# A nanobody against a Zymobacter STAS domain protein

The target was an anti-sigma-factor antagonist (STAS) domain protein from Zymobacter: MNAQATMEQGRVTMDAGRQVLSLQGPVSFDTAALLADEGCRLLKQVAPETAVSIDARGVQHSSSATLTVVLEWWRALNARQLRLKDVLLPEQMRPLVALSGLNRILPER

The starting binder was a nanobody of 115 residues: QVQLVESGGALVQPGGSLRLSCAASGFTISNAAMRWYRQAPGKEREWVAGMNKNGGKLSYEDSVKGRFTISRDDARNTVYLQMNSLKPEDTAVYYCNVQDEDNYWGQGTQVTVSS

Modelled complex:
């Protein structure tokens, strides 16, 4: 991945020190599955029963595609016996989360 | 204040053995899930071995199972990683980890496996 690609393409990173899985940049329905898969791969490198935070505040042009990636990561966390510590979403996504009813089950910060 | 200090990293030949130590202070290791991670140059830090609180369950990443053994000494508040049958791909900085409300890490100890 080169510097130009990271500004025009969605990116997934794991901060091992803080155990934070981050989603940054543009996310579309065309790329959501690949971004979801990359986060799932990174989660395989985390010790069982670790509490992990999801941080999507760096997403450009927030949409339901972003929520799809977050939900897939949440499913992967559960399947791997990891714990979801909190979810940090762009402020613009709060109405979408509320309309979807997810505000009652996501540990948002 | 939680502190973790790793030691015992060295240069060893393939097939050799090495024991790493992680001295913990600021908490009692038997009350915590203790883990070893490693990070090779240019790669993500990856989990290697773990021990549940009270030492009831040991777990290992597939590539080290059968070669590495995690253990602890409660009197010394120290966790160990015995590494046998070492391979060049085991070359990495090895970190001790505990997660409480926050993640705590040592500064790491370098293991180099080279002929």

Numbering runs sequentially along each chain and follows no antibody scheme. All structures and changes in binding were predicted computationally, and none was confirmed by measurement.

The site centred on the target's V46–A51 loop and the helix leading into it, flanked by A16–Q19 and the basic residues R83 and K85.

The nanobody relied heavily on its framework. Its W47 and Y37 packed against the central loop and hydrogen-bonded to target backbone, its E44 formed a salt bridge with target R41, and its W105 lay against target A16 and G17. CDR1 contributed R35, and CDR3 contributed Q99, E101 and N103.

## CDR3 and CDR2 around the central loop

The first candidate incorporated Q99L and N103L, and was predicted to lose much of its affinity. Binder Q99 had hydrogen-bonded to the backbone of target A51, while binder N103 had rested against target Q19. With two leucines, the nanobody could not be placed reliably. A leucine side chain cannot make that hydrogen bond, which may have mattered, but the two effects could not be separated.

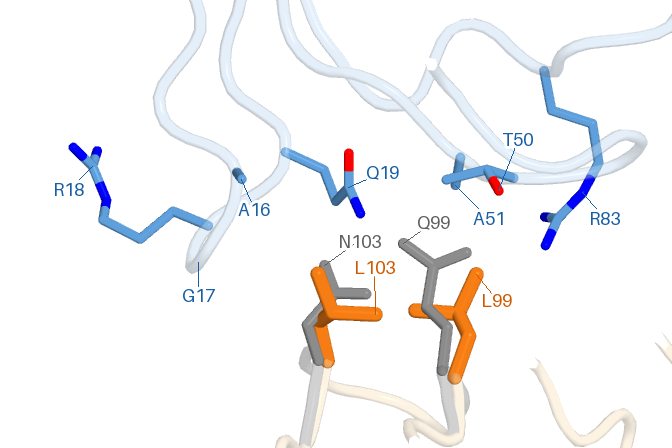
Q99L and N103L laid onto the earlier pose near target Q19, T50, A51 and R83, with old side chains in gray, new ones in orange and target residues in blue. The close-ups each come from a single predicted structure, whose polar contacts are dashed; some don't hold up in repeat predictions, and the text doesn't count them.

Next came K57R, in CDR2, with predicted binding about the same as the starting design's. Neither lysine nor arginine held a steady contact with the target, and the substitution was not kept.

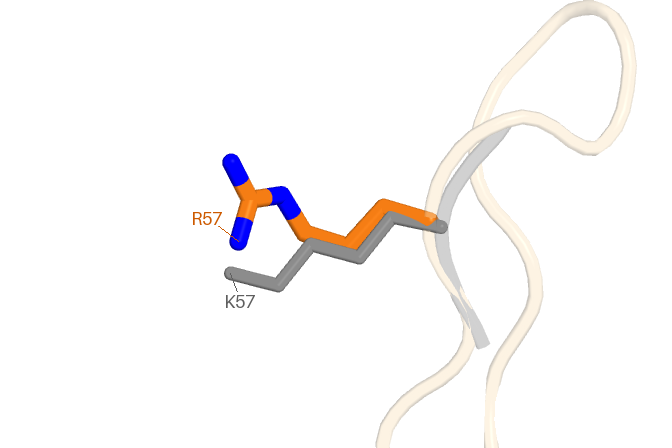
K57R, with no target residue close enough to be drawn.

N52S together with Q99E appeared to improve modelled binding. Binder E99 kept the hydrogen bond to the backbone of target A51 and added a salt bridge to target R83. In CDR2, N52 had grazed target E49, whereas S52 made no lasting contact. Binder E101 lost its backbone hydrogen bond to target K85, and binder N103 loosened from target Q19. The new charge pair was the likeliest source of the gain, although neither substitution was tried alone. Both entered the working design, the best so far and the parent of the candidates that followed.

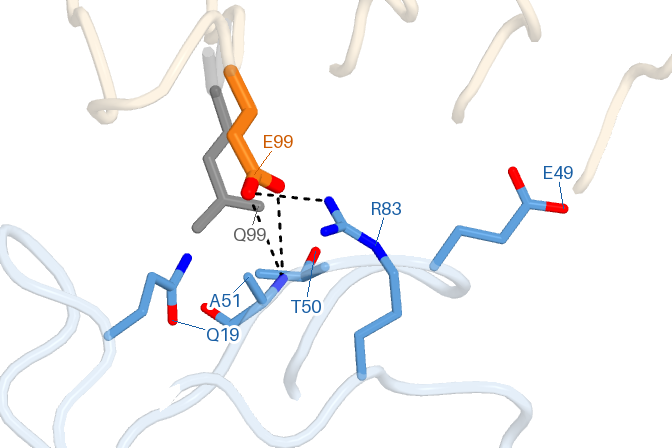
Q99E beside target T50, A51 and R83.

## The CDRs along target A47–A51 and Q19

The variant with R35K and S59I was predicted to engage the target far less strongly than the working design. Binder R35 had leaned on target A47, and S59, in CDR2, had just reached target P48. No dependable pose remained. Lysine keeps the charge but lacks arginine's flat guanidinium, and isoleucine adds branched bulk, so either could have been responsible.

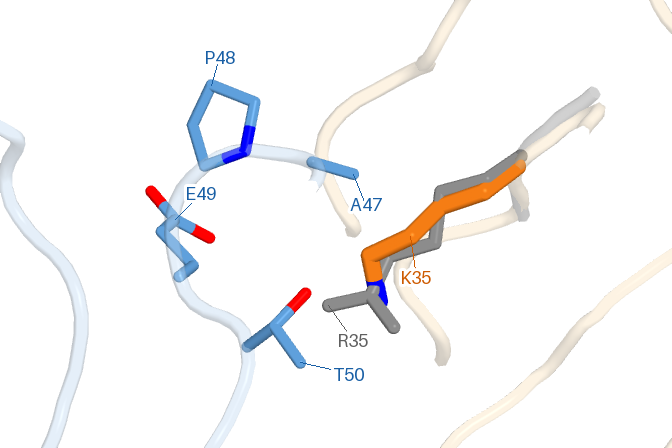
R35K beside target A47, P48, E49 and T50.

Incorporating S59T and E99P sharply reduced the computed affinity and left the binding mode uncertain. Proline removed the carboxylate that had engaged target A51 and R83, and it may also have distorted CDR3. A contribution from the threonine near target P48 could not be excluded.

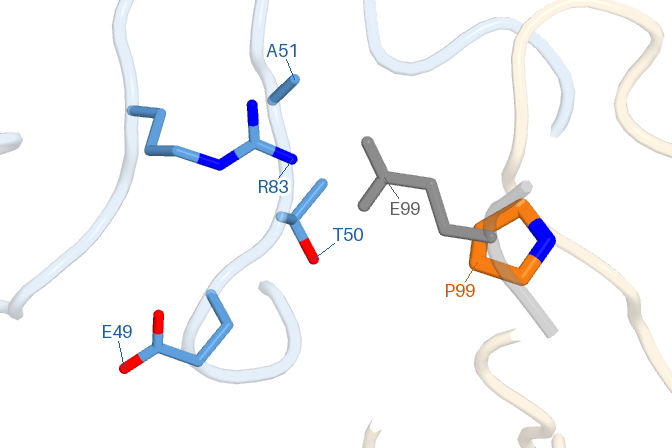
E99P near target T50, A51 and R83.

With N103K, the prediction was for much looser binding. Binder N103 had only brushed target G17 and Q19, yet the lysine variant gave no convincing complex. Such light contacts did not explain so large a loss.

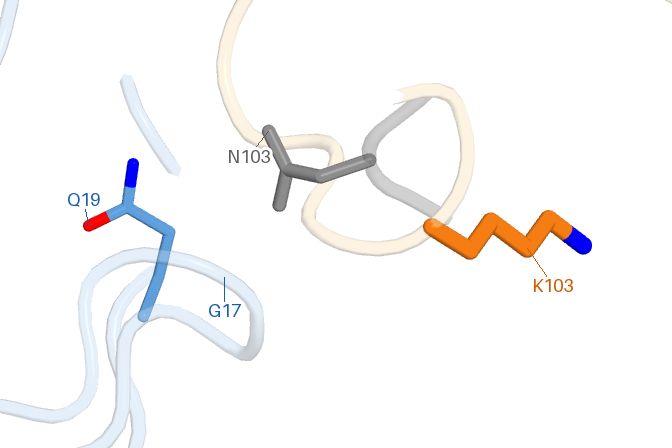
N103K laid onto the earlier pose beside target G17 and Q19.

K57Y with S59T appeared to impair modelled binding severely. Binder K57 had sat at the edge of contact with target E49 and Q81, as S59 had with target P48, and the variant found no settled orientation. Losing a positive charge near a glutamate was a plausible cause, though the paired substitution left this open.

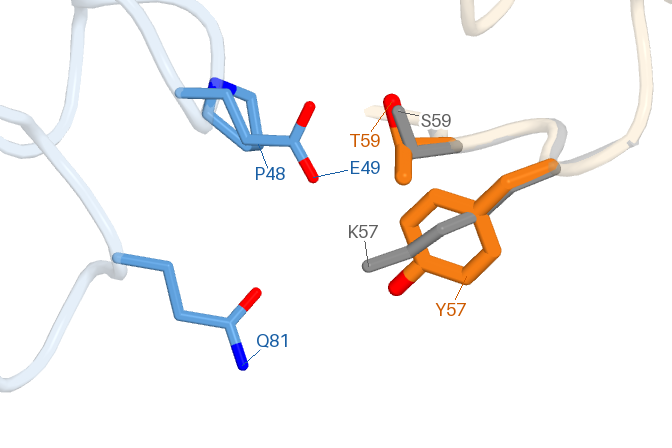
K57Y and S59T laid onto the earlier pose near target P48, E49 and Q81.

The R35K and N103M variant engaged the target far more weakly in the prediction. Without a trustworthy pose, there was no telling what replaced the packing of binder R35 against target A47, or the light touch of N103 on target G17 and Q19. R35K had now featured in two large losses, but both times with a partner.

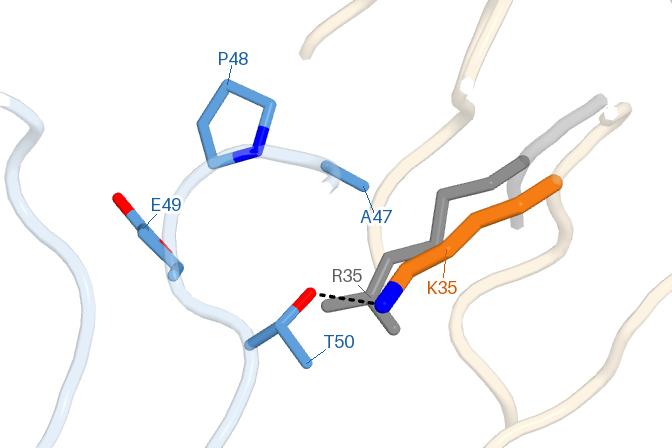
R35K against the target's A47–T50 segment.

## Positions facing target R83, E49 and Q19

Incorporating E99W alone was predicted to reduce affinity greatly, and the nanobody no longer had a well-defined position. The indole could not replace the salt bridge to target R83, and it was probably too bulky to sit against the backbone of target A51.

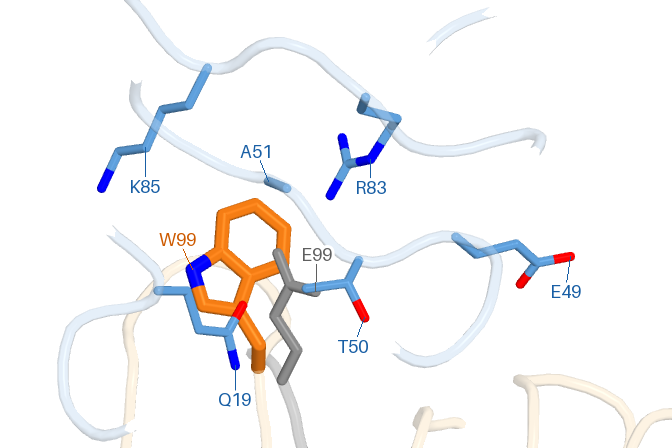
E99W among target Q19, A51, R83 and K85.

K57R came up again, now on the background of S52 and E99, and its predicted binding was about level with the working design's. The arginine formed a salt bridge with target E49, which the lysine had only skimmed. An exposed ion pair may gain little over solvation by water, and the working design kept its lysine.

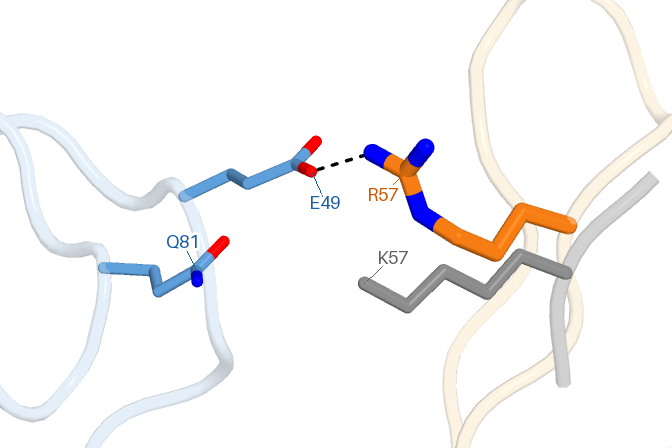
K57R beside target E49 and Q81.

K57R combined with N103W appeared to weaken computed binding drastically, with no credible pose. Because K57R alone had been neutral, the tryptophan was the likely cause. Its double ring may not have fitted where asparagine had lain close to target G17 and Q19.

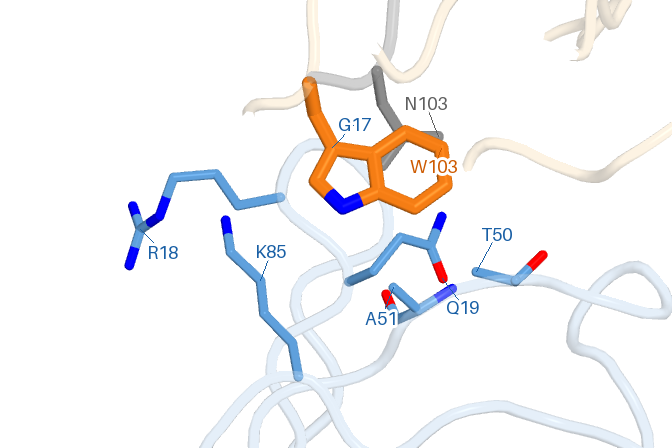
N103W near target G17, R18, Q19 and T50.

The E99V variant was predicted to hold the target much less strongly than the working design did, and its placement was unresolved. Valine is short, branched and nonpolar, so its side chain offered nothing to replace the bonds to target A51 and R83.

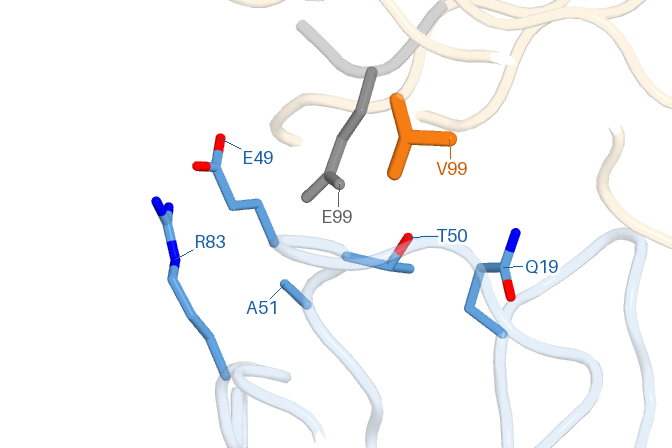
E99V near target T50, A51 and R83.

Incorporating R35I and E99L brought a steep fall in expected affinity. Two charged binder residues, one against target A47 and the other bonded to target A51 and R83, became hydrophobic, and no reliable complex emerged. This fitted the other losses at position 99, so it said little about R35I itself.

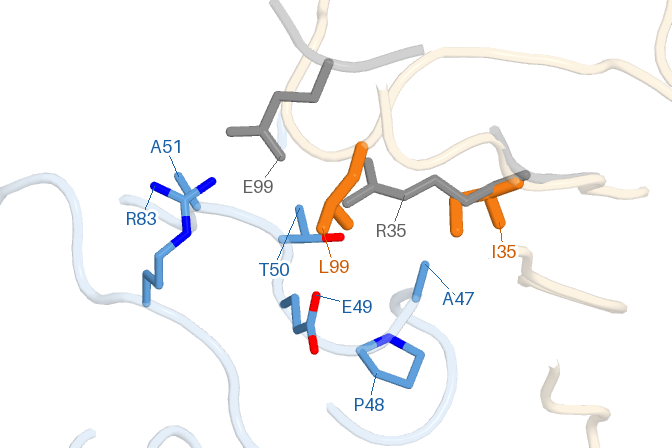
R35I and E99L laid onto the earlier pose near target A47, T50, A51 and R83.

For K57L, the prediction was far looser binding, without a clear docking geometry. The lysine's faint contacts with target E49 and Q81 hardly accounted for that. Since arginine had been tolerated while the leucine and tyrosine variants had not, a positive charge near target E49 may have mattered more than direct contact.

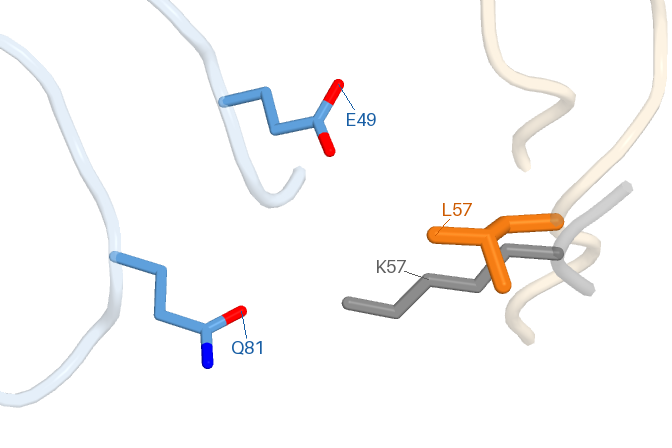
K57L beside target E49 and Q81.

E99D appeared to impair modelled binding badly, and the pose became uncertain. Aspartate keeps the charge but is one methylene shorter, probably too short to engage both the backbone of target A51 and the side chain of R83. The original glutamine, uncharged but as long as glutamate, had supported a pose, which also pointed to reach.

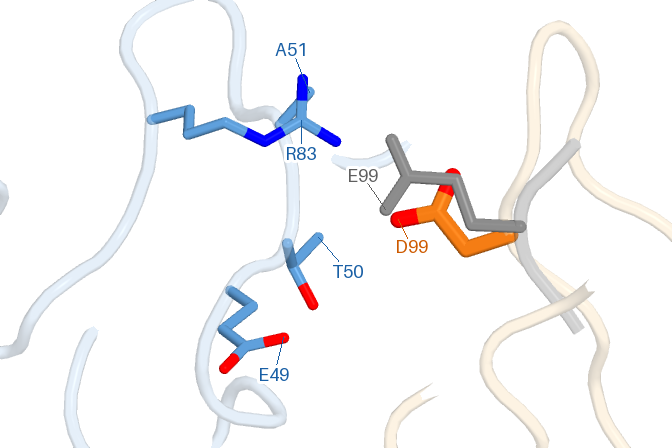
E99D near target T50, A51 and R83.

## CDR3 between target R18 and K85

The N103F variant was predicted to engage the target more strongly than the working design did. Where asparagine had made glancing contact with target G17 and Q19, the phenyl ring packed against target R18, Q19 and T50. Polar residues also have carbon surfaces, and a flat ring of this size seemed to cover them in a way that flexible lysine or larger tryptophan could not. F103 joined the working design.

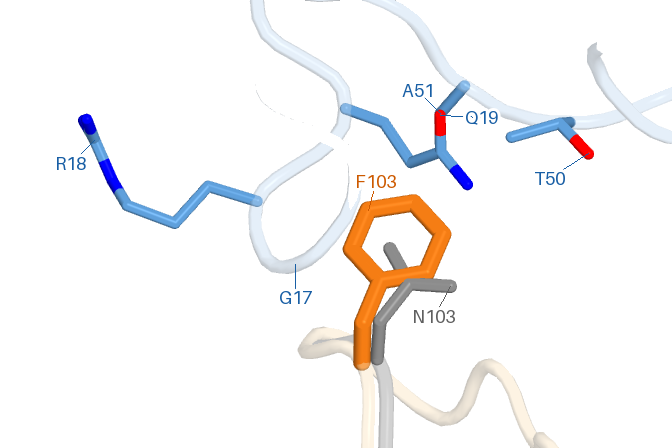
N103F beside target R18, Q19 and T50.

Incorporating F103S into that design greatly reduced the predicted affinity. The complex was still defined, but serine scarcely reached target G17 and Q19, and the ring's packing was gone. Binder E99 gained some packing against target T50, evidently too little to compensate.

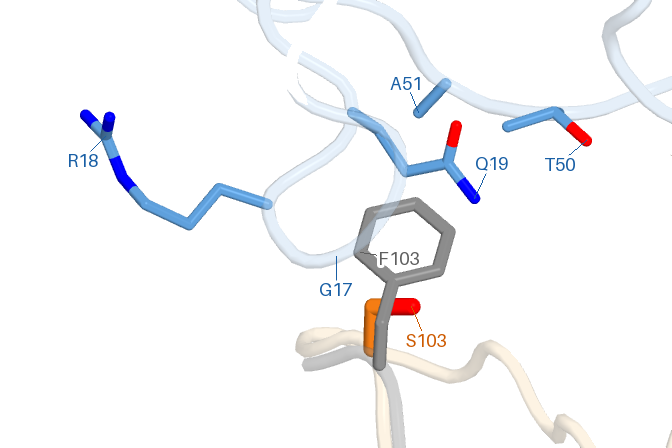
F103S near target G17, R18, Q19 and T50.

E99L, this time alone, gave a prediction of much looser binding and no secure pose. Leucine could not reproduce the polar bonds to target A51 and R83, and having F103 nearby apparently did not make them dispensable.

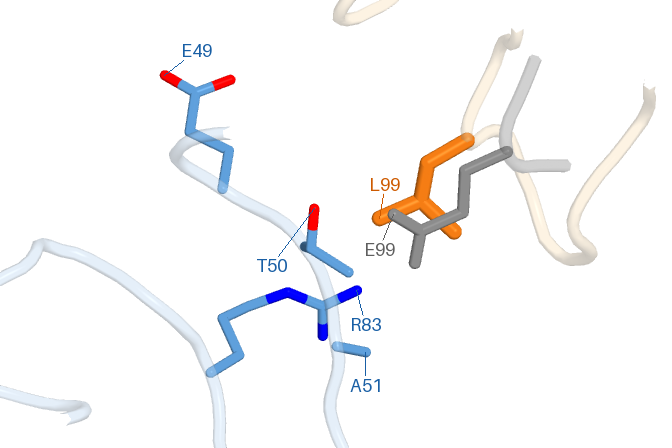
E99L near target T50, A51 and R83.

E101A appeared to impair computed binding heavily, leaving the nanobody without a reliable placement. Binder E101 had made only marginal contact with target K85, so the contacts did not explain the result. Its charge may have complemented that basic patch, or its side chain may have helped shape CDR3.

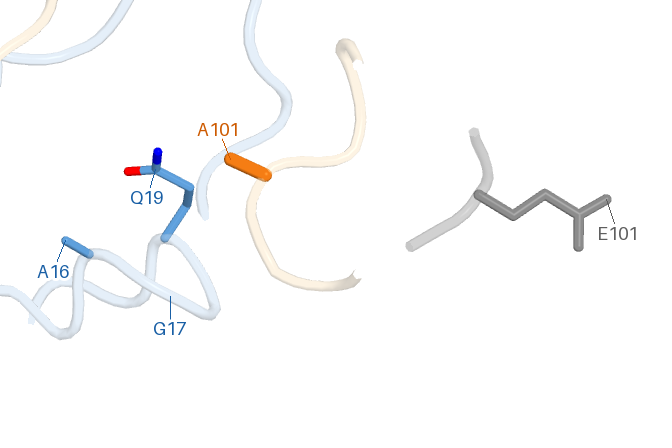
E101A laid onto the earlier pose, with target A16, G17 and Q19.

## The whole interface

The best design overall carried N52S, Q99E and N103F: QVQLVESGGALVQPGGSLRLSCAASGFTISNAAMRWYRQAPGKEREWVAGMSKNGGKLSYEDSVKGRFTISRDDARNTVYLQMNSLKPEDTAVYYCNVEDEDFYWGQGTQVTVSS

It was predicted to bind far better than the starting nanobody, with moderate confidence in the modelled interface.

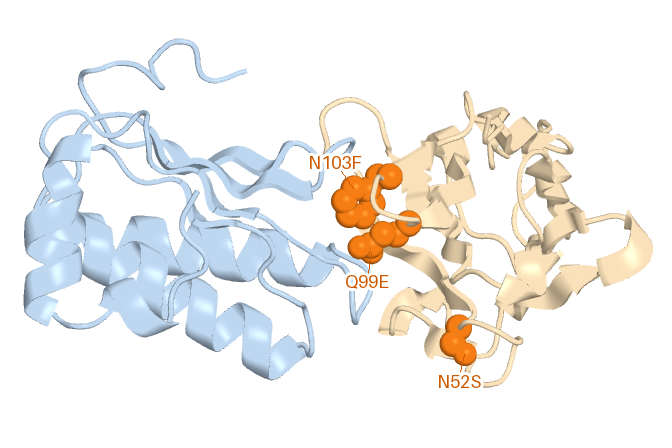
The final complex, with the target in pale blue, the binder in pale orange and the side chains that differ from the start as orange spheres.

The predictions favored a binder that laid its framework across the target's central loop and helix. Binder Y37, W47 and W105 combined packing with hydrogen bonds to the backbone of target A47, Q45 and G17, respectively, while binder E44 paired with target R41. These positions were never varied, so their importance was inferred from the structure alone.

The clearest preferences lay in CDR3. Binder position 99 favored glutamate, apparently for its reach to target A51 and its charge opposite target R83, and shorter or hydrophobic side chains fared badly. Position 103 favored phenylalanine against target R18, Q19 and T50, with serine, lysine and probably tryptophan to be avoided.

At the rim, the predictions favored lysine or arginine at binder position 57, where the final model showed a salt bridge to target E49, and glutamate over alanine at 101. Keeping binder R35, against target A47 and T50, and binder S59 also looked prudent, though each was changed only alongside another substitution. The losses with K57L and E101A argued against removing a charge merely because its contacts looked slight.